Q: What is the target, and where is the site?

A: It is a hemerythrin domain-containing protein from Actinomycetes, possibly just one domain of it. The site is a mostly helical surface with both charged and nonpolar patches.

Q: The target sequence is MCEYCGCRSVPLIGRFSEEHYRIVNLCGDLKRAIESGDGVLDAAKALDVVLFPHTEAEEVGLFRELRTDEVYTATIDSLCAEHEQLDEQLTRIAEGAHDEYEDFEKALRRHIDHEENGLFPAAVVSLDGPQWERILENTPNPA

The starting design, a 75-residue minibinder with two helices, is NHDDDLDDEDKLEDILWRLETFAIMYLVFLRKLKRKYEANENGGDDDDDGFTEDEIESFFEHFKAMYESLLERLQ

Modelled complex:
């Protein structure tokens, strides 16, 4: 998912990128369930149980640390708003709004791109060892 | 607006997002460089407040990769 050499060598960034790959695969399962008309609720729940722990882990660690620097405030607020919008839209899809799926997938892929090809490279350049240690201390272990 | 260009606004947003995050990286880089310069003028040693040669190289490698990725998306 990260298009840039080197940012995956940071262990937490590598973890988040692996989770993005898993999330995209589960999004594909949801698409297939919607197209078949079968198992949509189960596919939406499978995505939800991976997506929301992932976004919460980003917010309590990496985003919390970056937000202490004013140059990141607007970017982090935008990413948090994207998290909330994805959560709300996935909930509506699980409740039957299947016609929102294409917009949801587009928003999800753009959100992942914003992190992989914007925030993560910037964070790797910006953050030092003590900051990464604080981030890791606050970040829940993978589900 | 053409139906076959449904994601042109999305492409523009993706470009602007990358430019914004480039600007952040650049500002952070400049702040660290300025702190290193000011420490040298005062005769102090740099701890970890400035960029090492490896950090400078990493910055330019990331910048180049992001720029090339941006060019591919414009095609």
């Amino acid at each position: 998912m990260c298009e840039y050499c080197g940012c995956r060598s940071v262990p937490l960034i590598g973890r988040f990128s692996e989770e993005h790959y898993r999330i995209v695969n589960l999004c594909g399962d949801l698409k297939r369930a919607i197209e078949s008309g079968d198992g949509v609720l189960d596919a939406a729940k499978a995505l939800d149980v991976v997506l929301f722990p992932h976004t919460e882990a980003e917010e309590v660690g990496l985003f919390r640390e970056l937000r202490t620097d004013e140059v990141y405030t607007a970017t982090i607020d935008s990413l948090c708003a994207e998290h909330e919008q994805l959560d709300e839209q996935l909930t509506r899809i699980a409740e039957g709004a299947h016609d929102e799926y294409e917009d949801f997938e587009k928003a999800l892929r753009r959100h992942i791109d914003h992190e992989e090809n914007g925030l993560f490279p910037a964070a790797v350049v910006s953050l030092d060892g003590p900051q990464w240690e604080r981030i890791l201390e606050n970040t829940p272990n993978p589900a | 607006n053409h139906d076959d260009d449904l994601d042109d606004e999305d492409k523009l947003e993706d470009i602007l997002w990358r430019l914004e995050t480039f600007a952040i990286m650049y500002l952070v880089f400049l702040r660290k460089l300025k702190r290193k310069y000011e420490a040298n003028e005062n005769g102090g040693d740099d701890d970890d407040d400035g960029f090492t040669e490896d950090e400078i190289e990493s910055f330019f490698e990331h910048f180049k990769a992001m720029y090339e990725s941006l060019l591919e998306r414009l095609q």

How are its mutants judged?

A: Each is compared with the parent sequence, the best design so far. All structures and binding changes are computed, not measured.

Q: What do H62V and M66R do together?

A: The mutant comes out ahead in the prediction and becomes the parent sequence. On helix 2, Val62 gives up histidine's contact with target Pro121. Met66 only grazed the target, whereas Arg66 lies against its Tyr4 and hydrogen-bonds to its Asn117 backbone. That bond may help, but neither mutation is tested alone.

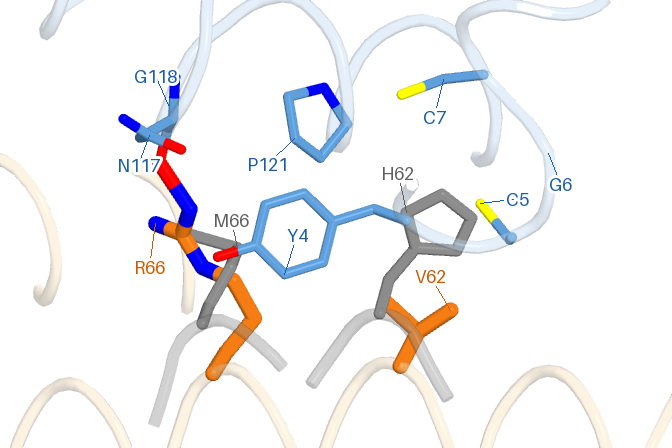
H62V and M66R near target Tyr4, Asn117 and Pro121, with old side chains gray, new ones orange and target residues blue. Only one of the repeated predictions is pictured each time, with dashes for its possible hydrogen bonds; the text goes by what most predictions agree on, which may be fewer bonds.

Q: And V28T?

A: It is expected to be a weaker binder. Val28, on helix 1, rests against target Ser126, while the mutant has no reliable placement. Threonine is similar in size, so its polar hydroxyl may be the difficulty.

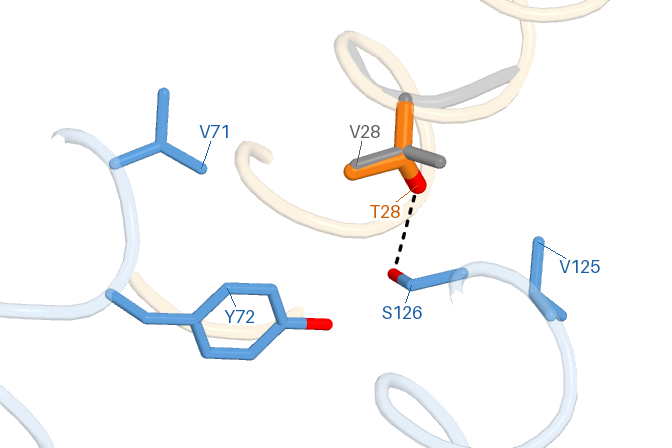
V28T beside target Val71, Tyr72, Val125 and Ser126.

Q: What about R31Y?

A: This is predicted to diminish binding sharply. Arg31, on helix 1, forms a salt bridge with Asp69 in a target loop. Uncharged tyrosine cannot, which probably explains why no convincing complex emerges.

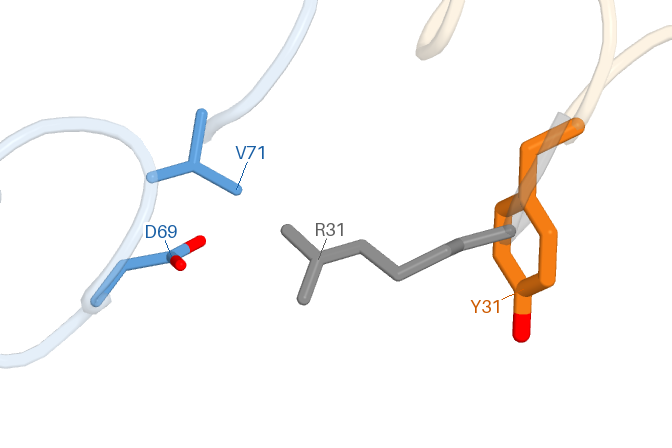
R31Y beside target Asp69 and Val71.

Q: How do D10F, E20V, V62F and R66V fare?

A: They come out far behind in the prediction, with the binder's placement uncertain. Nonpolar side chains cannot reproduce Asp10's salt bridges to target Lys106 and Arg110, Glu20's hydrogen bond to target Thr75, or Arg66's to the target backbone. Position 62 also grows bulkier, and the blame cannot be divided.

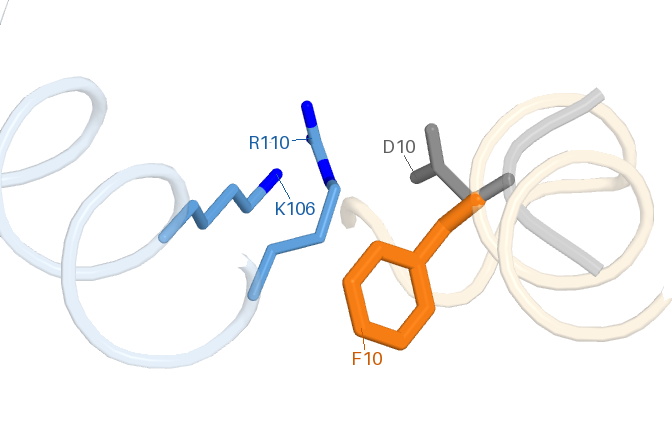
D10F beside target Lys106 and Arg110.

Q: What happens with D14Q?

A: It is predicted to boost binding and is carried forward. Asp14, on helix 1, paired with target Arg110 but sat near the equally negative target Asp113. Neutral glutamine settles against Asp113, and binder Trp17 and Arg18 gain contacts. Relieving the repulsion seems to outweigh losing the Arg110 salt bridges from both Asp14 and Asp10.

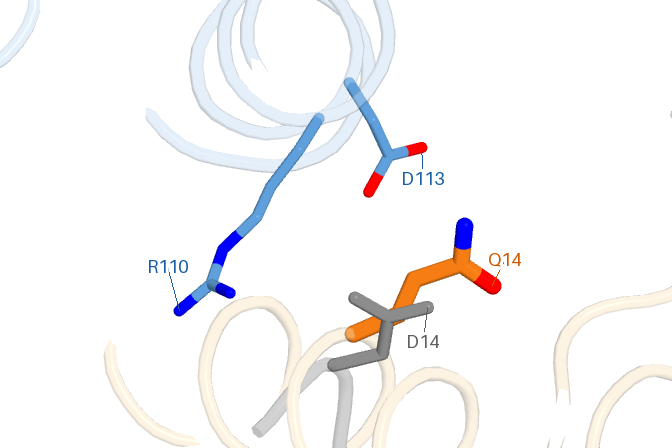
D14Q beside target Arg110 and Asp113.

Q: And V28Y?

A: A much weaker binder is expected. Tyrosine keeps valine's contact with target Ser126, reaches target Val71 and Tyr72, and hydrogen-bonds to target Asp69. These gains do not explain the drop, though with V28T it suggests the position prefers something small and nonpolar.

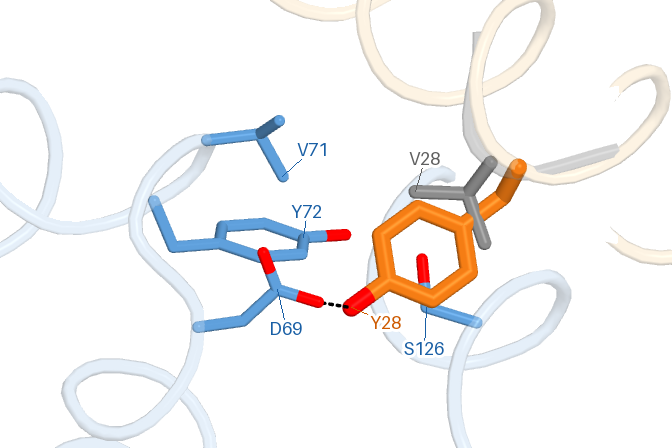
V28Y among target Asp69, Val71, Tyr72 and Ser126.

Q: What about E13P, R31M, F59E and S69K?

A: Predicted binding is greatly diminished, and no dependable complex forms. The mutant gives up Glu13's bonds to target Arg110 and His114, Arg31's salt bridge, and the Phe59 ring that lay on target Val125. Binder Ser69 had no lasting contact. Proline may also disturb helix 1, so several causes are plausible.

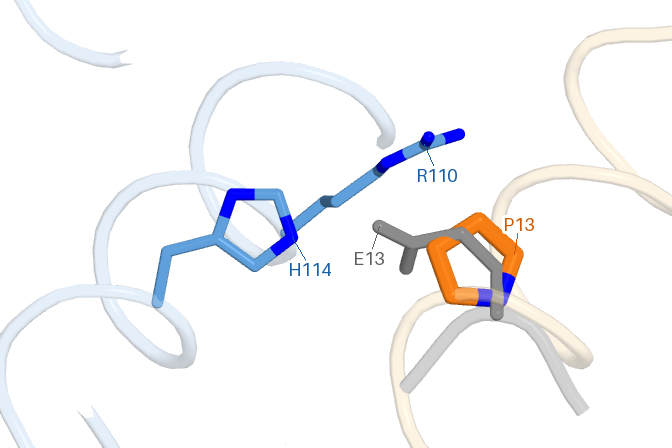
E13P, overlaid on the parent's pose, beside target Arg110 and His114.

Q: What does S58L do?

A: It comes out far ahead in the prediction, making it the new parent sequence. Ser58, on helix 2, had no stable target contact, and leucine only brushes target Val124 and Val125. However, binder Val62 trades target Cys5 for Pro121, while Arg66 also meets Pro121 and adds a hydrogen bond to target Asn117. Leucine, nonpolar and helix-friendly, may seat the whole helix better.

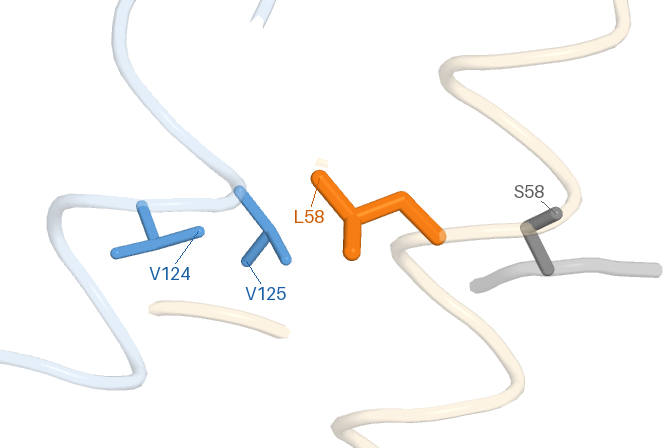
S58L beside target Val124 and Val125.

Q: And L16Q?

A: Predicted binding is essentially unchanged, so the parent sequence stays. Neither side chain at this helix 1 position engages the target, which may be why added polarity matters little.

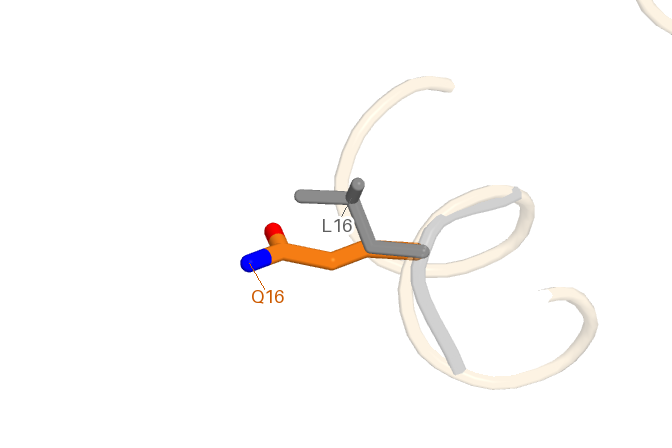
L16Q, with no target residue close enough to show.

Q: How about Q14V, D49N, E57Y and F59P?

A: The mutant is expected to be a far weaker binder. Val14 still touches target Asp113, and positions 49 and 57 stay off the interface. Pro59 hardly reaches target Val125, where phenylalanine packed, and may distort helix 2. Binder Asp10 and Glu13 also lose salt bridges, though Asp7 gains one. Proline is a suspect, but is not isolated.

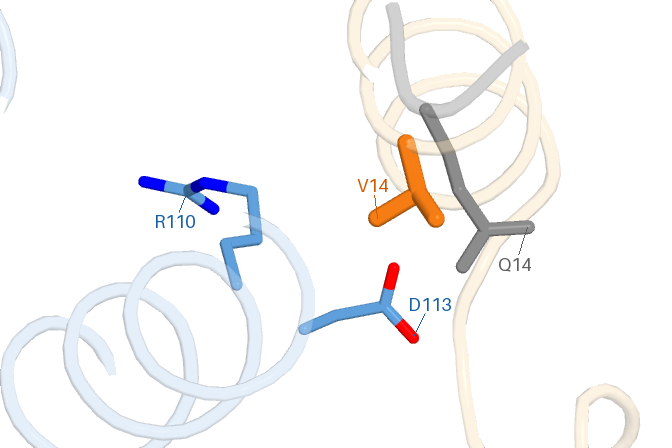
Q14V beside target Arg110 and Asp113.

Q: What follows from M25I, D54P, E55P and F59Y?

A: They fall behind in the prediction. Ile25 and Tyr59 preserve contacts with target Val125, but Pro54 lies on target Val125 and Leu127, whereas aspartate touched Met1 and Cys2. Position 55 stays clear. The binder shifts, and its Lys32 loses hydrogen bonds to the target backbone. Adjacent prolines may reshape helix 2, though all four mutations could contribute.

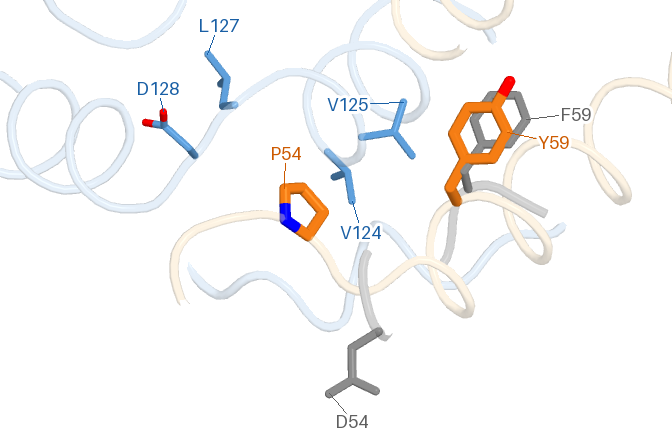
D54P and F59Y near target Val124, Val125, Leu127 and Asp128, with the old binder overlaid on the new pose.

Q: And A65D?

A: It is predicted to diminish binding. Ala65, on helix 2, had no persistent contact, while aspartate meets target Tyr4, as binder Val62 now does. A carboxylate may sit poorly against that ring, but the contacts leave the cause open.

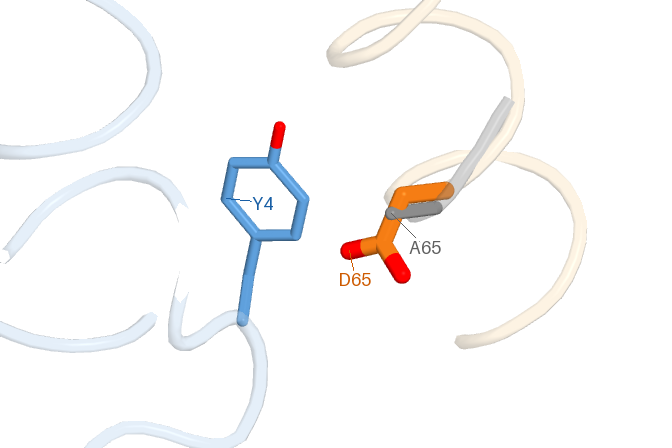
A65D beside target Tyr4.

Q: What about R35A?

A: The prediction puts it behind. Neither residue at this helix 1 position holds a target contact, and binder Met25 and Phe63 each gain one, so the contacts do not account for the loss.

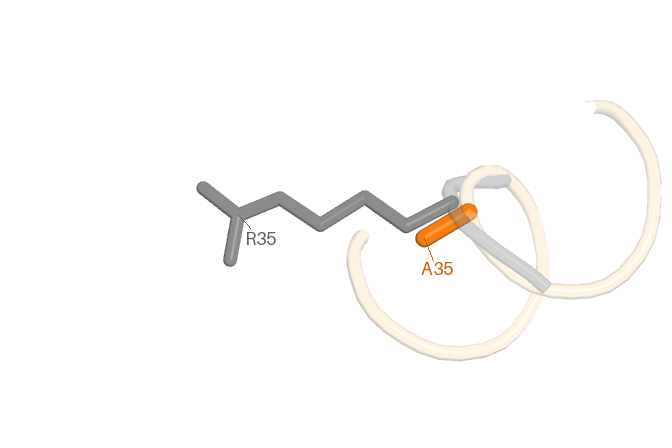
R35A, with no target residue close enough to show.

Q: How do E20K, D46E, A65D and S69D fare?

A: This mutant is expected to be a stronger binder and takes over as the parent sequence. Lys20 skims target Thr75, which Glu20 had ceased to hold, and the other three remain off the interface. Binder Glu13 packs against target His114, while Arg66 loses one hydrogen bond to target Asn117. A65D was unfavorable alone, but here it avoids target Tyr4. No single mutation can take the credit.

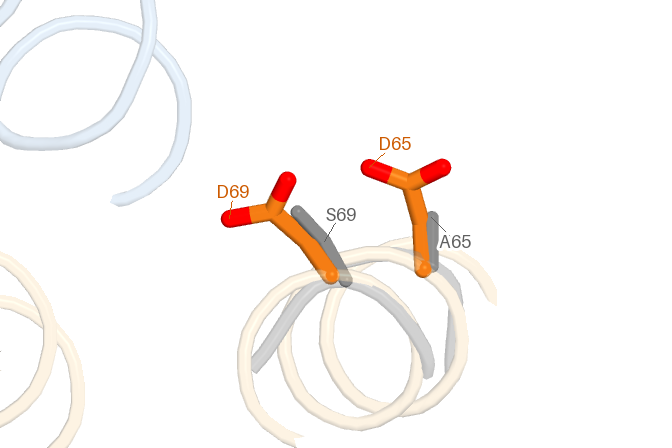
A65D and S69D, with no target residue close enough to show.

Q: And H2D, L30D, F59N and L74A?

A: They come out far behind in the prediction. Of these positions, only 59 touched the target, and asparagine loses phenylalanine's hold on Val125. The binder shifts, and its Val62 leaves target Pro121 and Val125. Lost nonpolar packing is a likely factor, though replacing the leucines could also loosen the binder's fold.

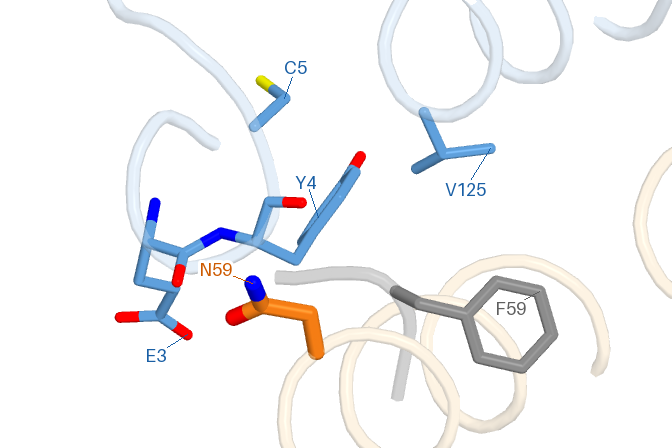
F59N near target Glu3, Tyr4, Cys5 and Val125.

Q: What does Q14N do?

A: It comes out about level in the prediction and is not kept. Both amides lightly touch target Asp113, although binder Glu13 loses its packing against target His114. Neutrality seems to matter more here than length.

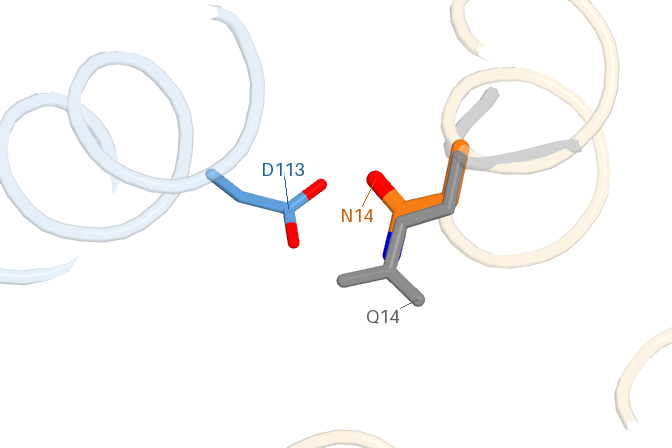
Q14N beside target Asp113.

Q: Which design is best overall?

A: The one carrying D14Q, E20K, D46E, S58L, H62V, A65D, M66R and S69D. It is expected to be a far stronger binder than the start, with a confidently modelled interface. Its sequence is NHDDDLDDEDKLEQILWRLKTFAIMYLVFLRKLKRKYEANENGGDEDDDGFTEDEIELFFEVFKDRYEDLLERLQ

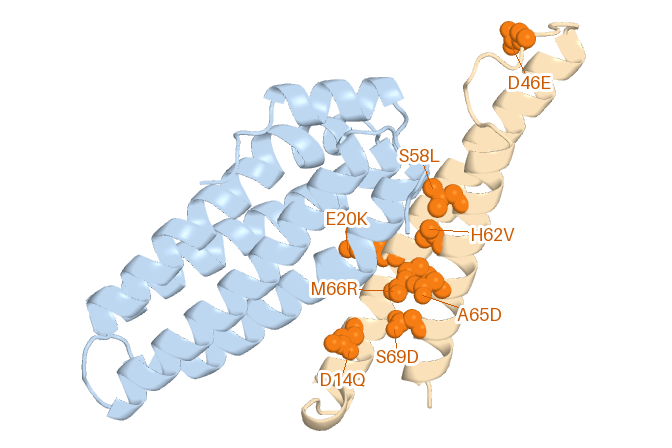
The final complex, with the target pale blue, the binder pale orange and side chains that differ from the start as orange spheres.

Q: What does this target want from a binder?

A: The predictions favor a largely nonpolar center. On helix 1, Trp17 covers target Thr75, Leu79 and His114, Thr21 meets Gly118, and Ile24 meets Val71 and Tyr72. Binder Met25, Phe59 and Val62 gather around target Val125, with leucine preferred to serine at 58 and compact valine at 28.

Around this, they favor complementary charges: binder Asp10 and Glu13 facing target Lys106 and Arg110, and binder Arg18 and Arg31 facing target Asp113 and Asp69. Binder Lys32 and Arg66 donate hydrogen bonds to the target backbone, and a neutral amide suits position 14. Many of these contacts are never tested singly.

The predictions disfavor aspartate at 14, threonine or tyrosine at 28, and losing Arg31 or Arg35. Helical prolines and replacements for Phe59 also look risky, though that evidence comes only from combined mutations.